Biochemist: The target is a DHFR domain-containing protein from Rotaria, or possibly one domain of it: MAGTPSGTSTRMIVWLDAAVFNSDNKIVQGKISAKNSEFWPFTDDDECARFIRRSSNNSIVLIVSGGLGVKFVPRIEDFEHVVEIYVYCGDVVSHEKWAKNYTKIKLVTNELNTLLAKF

The starting minibinder is: SIIDVLEEMAKKVNLSPETRKKNVEKVKKLPDWYSKNQEITYVFFLLMDSVDFDYAAGIITKEQHKEYMKILQKRKKELEAQ

Backbone model:
Amino acid sequence: MAGTPSGTSTRMIVWLDAAVFNSDNKIVQGKISAKNSEFWPFTDDDECARFIRRSSNNSIVLIVSGGLGVKFVPRIEDFEHVVEIYVYCGDVVSHEKWAKNYTKIKLVTNELNTLLAKF
Amino acid sequence: SIIDVLEEMAKKVNLSPETRKKNVEKVKKLPDWYSKNQEITYVFFLLMDSVDFDYAAGIITKEQHKEYMKILQKRKKELEAQ
Repeated sequence: MAGTPSGTSTRMIVWLDAAVFNSDNKIVQGKISAKNSEFWPFTDDDECARFIRRSSNNSIVLIVSGGLGVKFVPRIEDFEHVVEIYVYCGDVVSHEKWAKNYTKIKLVTNELNTLLAKF
Repeated sequence: SIIDVLEEMAKKVNLSPETRKKNVEKVKKLPDWYSKNQEITYVFFLLMDSVDFDYAAGIITKEQHKEYMKILQKRKKELEAQ
């Protein structure tokens, strides 16, 4: 039997944060990228949403800042290919209030090492 | 270079000079650790996003949009196979 497996979805880790390119976040992003699937930083929510929509052949794991997440997650949560969401924020208590409404949100954290452990 | 690919394809799908300049600036900001495949994926996302915008804005017809997407998809697959 000479069957070839069908193409597999590549897992994409998409990180939306207005400060995504600051030096601390770049170090974190390099660590995630080295260990896992392709990593995709965005600062612009509209571009990020369009990228996610166009990436329907991939499984998307979203990391989003709390400030952007409250408006962004409702826009993309219904996509079947968005499989997990993580909110990385300073004010965990405030952001947990809205985040608890979304089953795809697996973690709201201000601790980088807790976030990194998921990848 | 991936910027050469971006500019070649932008010409073939008739993107405006303003759009071409904006897309080049976005590609120049890509992190150093992007793989070749990530660069290809992002560049073709920008090109296809721009063609979608031109169609929605009435700048190109439905037939042009279809033709331009075929051109972009074919080139993307060629580069991914290298």

Structural biologist: Every structure and outcome here is computed, and none is measured.

Biochemist: With lysine in place of the binder's Leu30, is it a weaker or stronger partner for the target?

Structural biologist: Stronger, the prediction says, so this becomes the baseline. Neither side chain, in helix 2, steadily touches the target, leaving the gain without a direct explanation. Elsewhere, the binder's Thr41 now meets target Phe51 and its Tyr42 meets target Trp40, while its Lys26 loses a salt bridge to target Glu47.

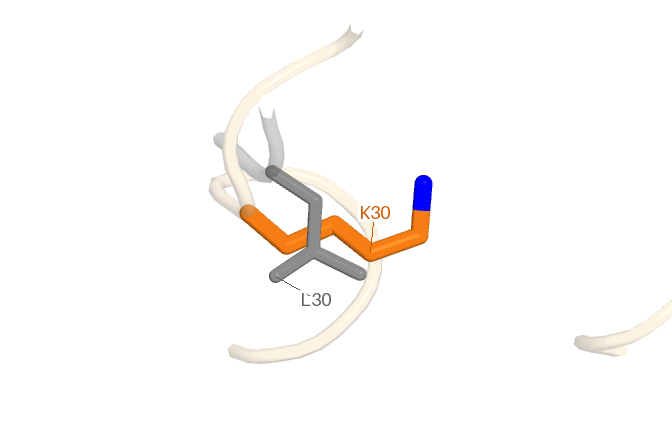
Lysine in place of Leu30, with no target residue near enough to draw; close-ups show old side chains gray, new ones orange and target residues blue. Only one of the repeated predictions is pictured each time, with dashes for its possible hydrogen bonds; a bond that most other predictions lack is treated as absent in the text.

Biochemist: Do arginine in place of Asp49 and serine in place of Asp52 make the binder stickier?

Structural biologist: No, far less sticky in the model, with no reliable placement on the target. These helix 3 aspartates form salt bridges with target Arg50 and Arg54, respectively. Removing both and adding a positive charge probably turns attraction into repulsion, though their separate effects are unknown.

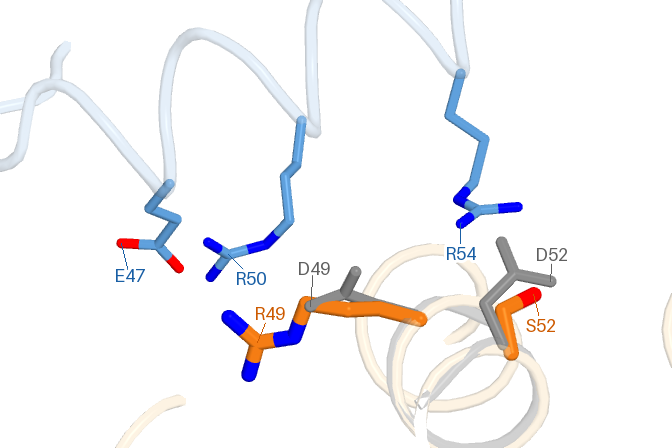
Arginine in place of Asp49 and serine in place of Asp52, overlaid on the baseline pose by target Glu47, Arg50 and Arg54.

Biochemist: Is it correct that serine in place of Asp32 outperforms the baseline?

Structural biologist: Incorrect; predicted binding is on par, so the aspartate stays. Neither residue at this loop position holds a lasting contact. The binder's Trp33 gains a hydrogen bond to target Asn25, without evident benefit.

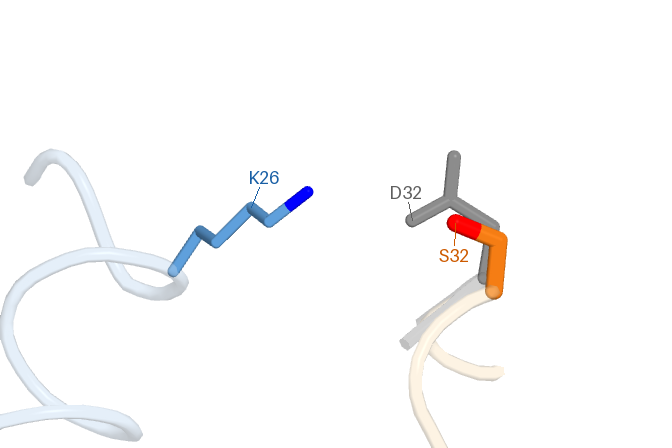
Serine in place of Asp32, near target Lys26.

Biochemist: Does glycine in place of Thr41 give a weaker or stronger partner?

Structural biologist: Far weaker, by prediction, and its position becomes uncertain. The threonine, in helix 3, rests against target Trp40 and Phe51. Glycine likely leaves a gap beside those rings and may also loosen the helix.

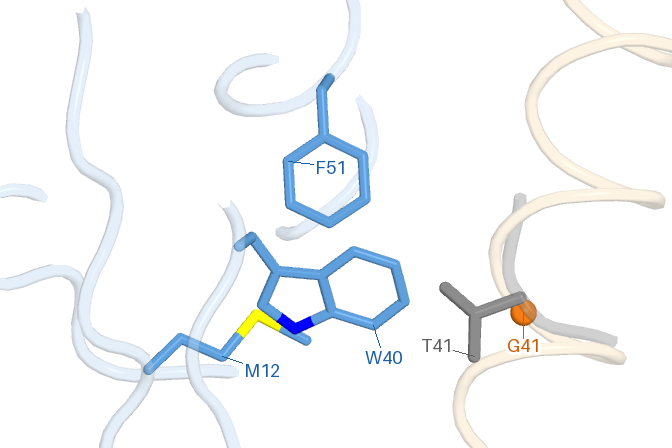
Glycine in place of Thr41, with target Met12, Trp40 and Phe51.

Biochemist: Do arginine in place of Phe45 and phenylalanine in place of Met69 make it stickier?

Structural biologist: No, much less sticky, the model suggests, and no convincing complex emerges. Phe45, in helix 3, nestles among target Glu47, Arg50, Phe51 and Arg54, whereas Met69, in helix 4, only grazes that Arg54. I suspect trading the ring for a positive charge among arginines, but the mutations come together.

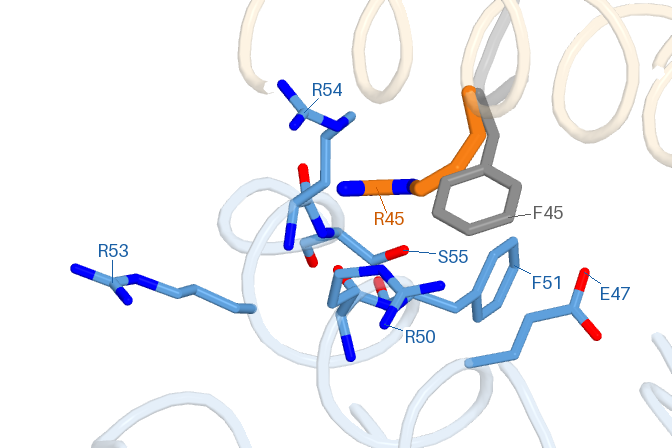
Arginine in place of Phe45, overlaid on the baseline pose among target Glu47, Arg50, Phe51 and Arg54.

Biochemist: Would it be correct to say that tryptophan in place of Asp49 beats the baseline?

Structural biologist: Incorrect; it is predicted to bind far worse. The salt bridge to target Arg50 gives way to packing against that arginine and Glu47. The binder shifts, losing contacts with target Gln29, Glu38 and Phe51. Bulk seems a poor substitute for complementary charge.

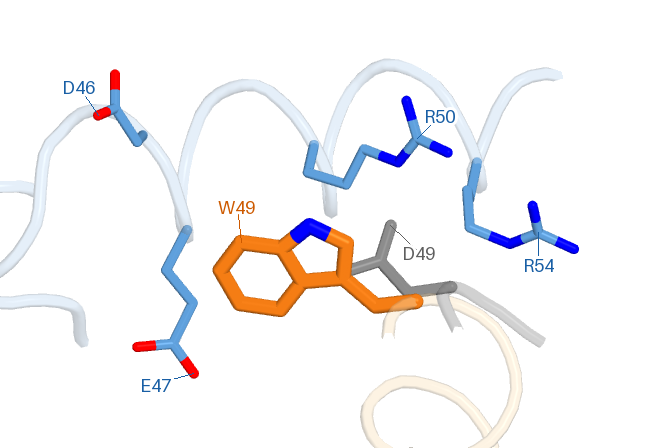
Tryptophan in place of Asp49, with target Asp46, Glu47, Arg50 and Arg54.

Biochemist: Is the variant with leucine in place of Thr41 weaker or stronger?

Structural biologist: Much weaker, it appears from the prediction. Leucine keeps the contact with target Trp40 but loses Phe51, and the binder's Lys26 regains its salt bridge without rescuing the design. Given the glycine result, this site seems to need something close to threonine's size and shape.

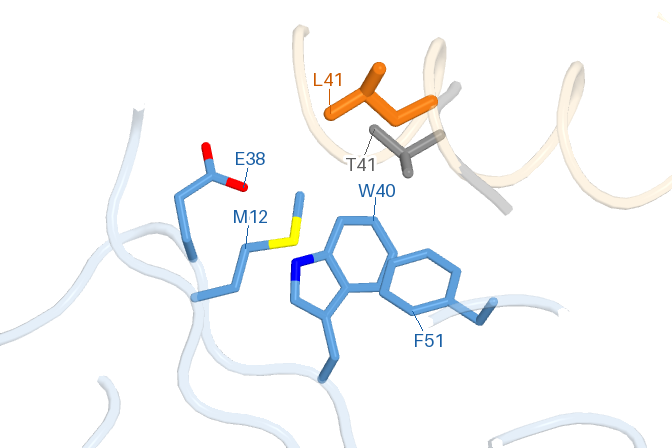
Leucine in place of Thr41, with target Met12, Glu38, Trp40 and Phe51.

Biochemist: Do glutamate in place of Phe45 and tryptophan in place of Met48 add stickiness?

Structural biologist: No, predicted binding drops sharply, with no dependable pose. Met48, also in helix 3, lies against target Arg54. Tryptophan could crowd that spot, or glutamate could sit badly beside target Glu47 and Phe51; this round cannot separate the two.

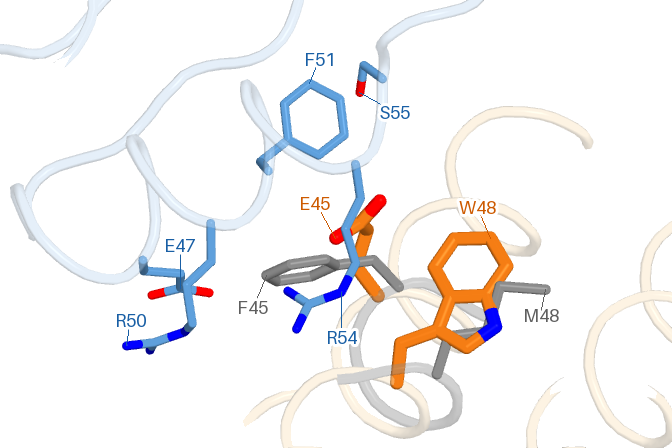
Glutamate in place of Phe45 and tryptophan in place of Met48, near target Glu47, Arg50, Phe51 and Arg54.

Biochemist: Is it correct that isoleucine in place of Phe45 outperforms the baseline?

Structural biologist: Incorrect; it underperforms badly in the model, which cannot settle on a placement. Hydrophobicity alone seems insufficient. A flat ring can cover target Phe51 and the long side chains around it, which a shorter, branched group probably cannot.

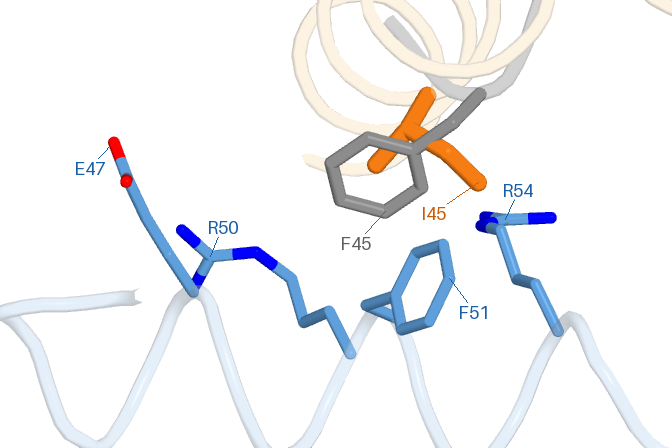
Isoleucine in place of Phe45, with target Glu47, Arg50, Phe51 and Arg54.

Biochemist: With arginine in place of Tyr42 and isoleucine in place of Phe45, is it weaker or stronger?

Structural biologist: Far weaker, as computed, again without a trustworthy pose. Tyr42, in helix 3, leans on target Trp40 in the baseline. Since the isoleucine alone is so damaging, we learn only that the arginine does not rescue it.

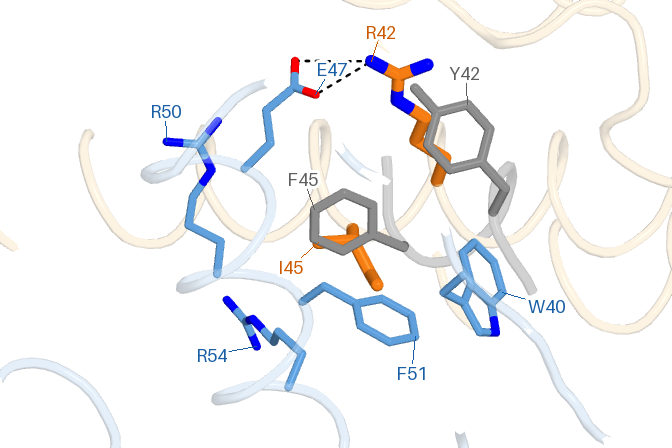
Arginine in place of Tyr42 and isoleucine in place of Phe45, near target Trp40, Glu47 and Phe51.

Biochemist: Does tyrosine in place of the binder's Lys26 make it stickier?

Structural biologist: No, it is expected to be less sticky. The lysine, in helix 2, just brushes target Glu47, and tyrosine finds no stable partner. Even a loosely held positive charge may help near that glutamate.

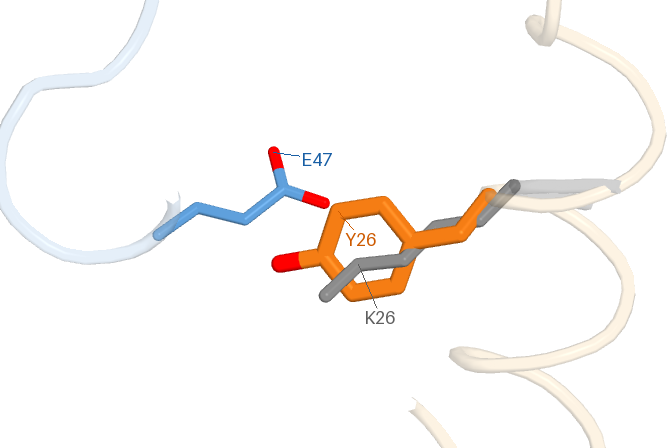
Tyrosine in place of the binder's Lys26, near target Glu47.

Biochemist: Is it correct that glutamate in place of Asp32 improves on the baseline?

Structural biologist: Incorrect; predicted performance is about level, and the baseline stands. The longer acid still makes no steady contact, though the binder's Asp49 adds packing against target Arg50. Together with the serine result, this suggests a tolerant position.

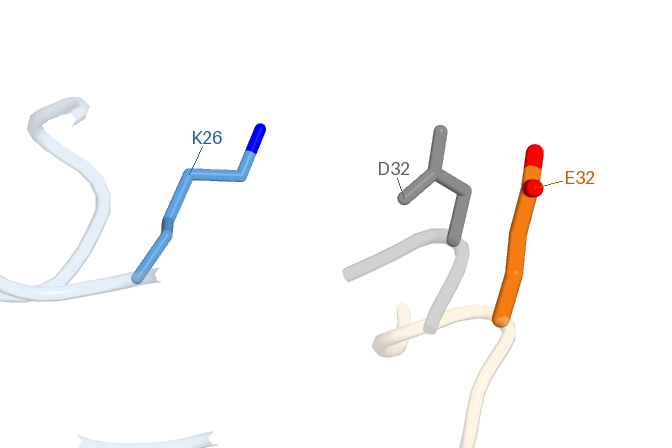
Glutamate in place of Asp32, near target Lys26.

Biochemist: Does leucine in place of Phe45 make a weaker or stronger partner?

Structural biologist: A far weaker one in the prediction, with no well-defined pose. Like isoleucine, it presumably cannot reproduce the ring's broad contact with target Phe51 and its neighbours, despite branching differently.

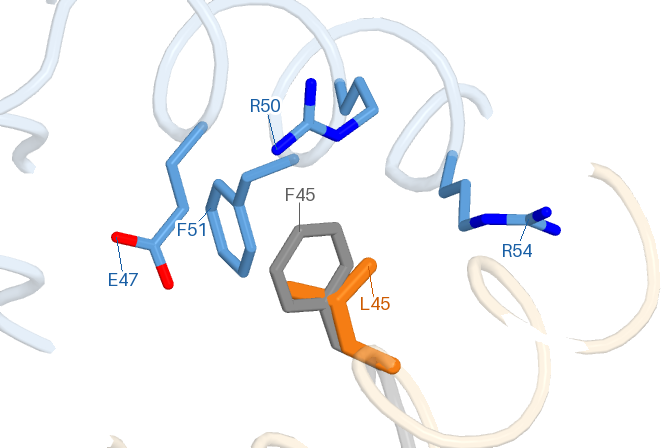
Leucine in place of Phe45, with target Glu47, Arg50, Phe51 and Arg54.

Biochemist: Do asparagine in place of Trp33 and isoleucine in place of Tyr34 make it stickier?

Structural biologist: No, far less sticky, by computation, and the docking becomes unreliable. In the baseline's loop, Trp33 covers target Gln29, Phe39 and Pro41, while Tyr34 lies against target Trp40. Losing both rings probably strips much of the packing from this strand of the target.

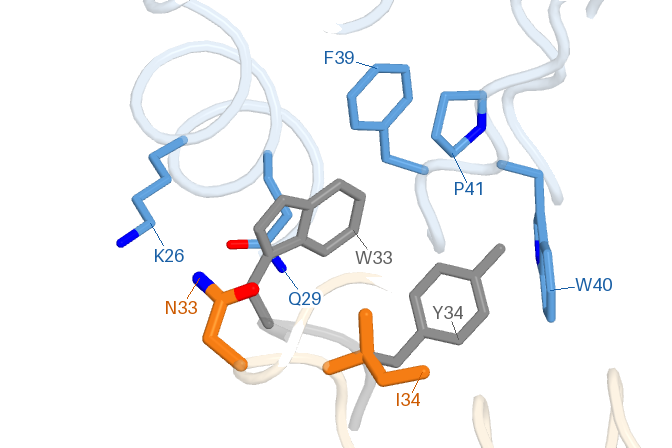
Asparagine in place of Trp33 and isoleucine in place of Tyr34, overlaid on the baseline pose by target Gln29, Phe39, Trp40 and Pro41.

Biochemist: Is it correct that valine in place of Tyr34 outperforms the baseline?

Structural biologist: Incorrect; it underperforms in predicted binding. Valine gives up target Trp40 and only skims Gln29. The binder's Lys30 and Pro31 pick up contacts with target Pro41, but these apparently cannot replace the aromatic packing.

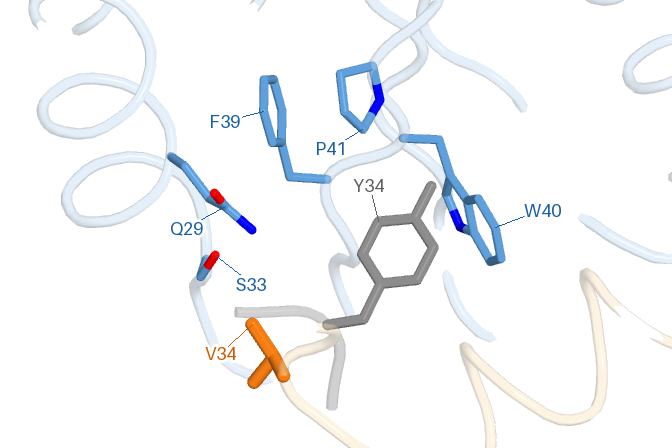
Valine in place of Tyr34, with target Gln29, Phe39, Trp40 and Pro41.

Biochemist: With methionine in place of Pro31 and glycine in place of Asp32, is it weaker or stronger?

Structural biologist: Stronger, the model indicates, and both mutations enter the baseline. Methionine loses the proline's contact with target Phe21, but the binder's Lys29 and Lys30 take over there. Gly32 makes a backbone hydrogen bond to target Lys26, and the binder's own Lys26 again pairs with target Glu47. A more flexible loop may allow this rearrangement, though neither mutation can be credited alone. The contacts of binder Trp33 with target Gln29, Thr41 with target Phe51 and Tyr42 with target Trp40 lose their packing, so that packing seems dispensable.

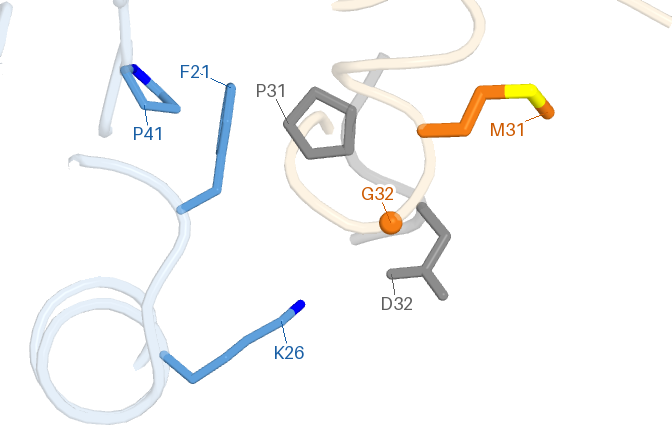
Methionine in place of Pro31 and glycine in place of Asp32, with target Phe21, Lys26 and Pro41.

Biochemist: Do glycine in place of Trp33 and tryptophan in place of Phe45 make that baseline stickier?

Structural biologist: No, predicted stickiness falls steeply, and no credible pose remains. Trp33 now spans target Phe21, Asn25, Lys26, Phe39 and Pro41, a surface glycine cannot cover. The larger ring at position 45 may also fit poorly among target Glu47, Arg50 and Phe51, but its own effect is unknown.

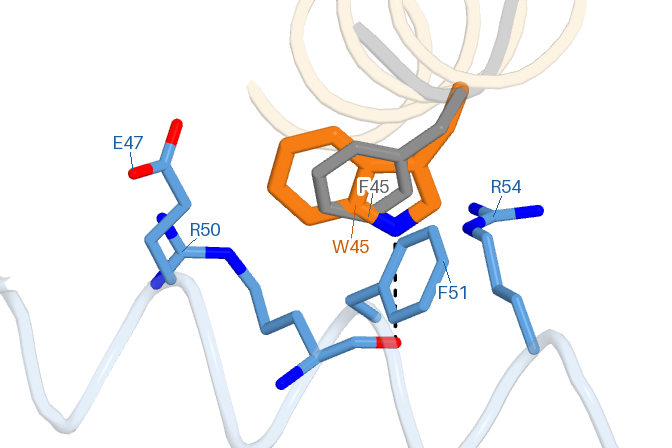
Tryptophan in place of Phe45, with target Glu47, Arg50, Phe51 and Arg54.

Biochemist: Which design comes out best overall?

Structural biologist: The one with lysine in place of Leu30, methionine in place of Pro31 and glycine in place of Asp32. It is predicted to bind far better than the start, with a confidently modelled interface: SIIDVLEEMAKKVNLSPETRKKNVEKVKKKMGWYSKNQEITYVFFLLMDSVDFDYAAGIITKEQHKEYMKILQKRKKELEAQ

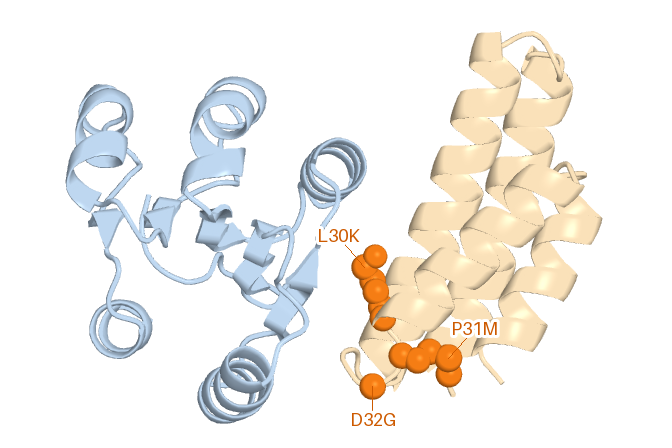
The whole final complex, with the target pale blue, the binder pale orange and side chains that differ from the start as orange spheres.

Biochemist: What does this target want from a binder?

Structural biologist: The predictions favor aromatic anchors bordered by matching charges. On the binder, that means phenylalanine at 45 against target Phe51, tryptophan at 33 over target Phe39 and Pro41, and tyrosine at 34 against target Trp40. A compact threonine at 41 also meets that tryptophan, while Gln38 hydrogen-bonds to the backbone of target Phe39.

Aspartates at 49 and 52 pair with target Arg50 and Arg54. Lysines at 26 and 30 pair with target Glu47, which also hydrogen-bonds to the binder's Tyr42. A flexible loop at 31 and 32 appears helpful.

The predictions argue against aliphatic replacements for Phe45 or Tyr34, glycine or leucine at 41, a bulky ring at 49, and giving up the charges that complement the target's.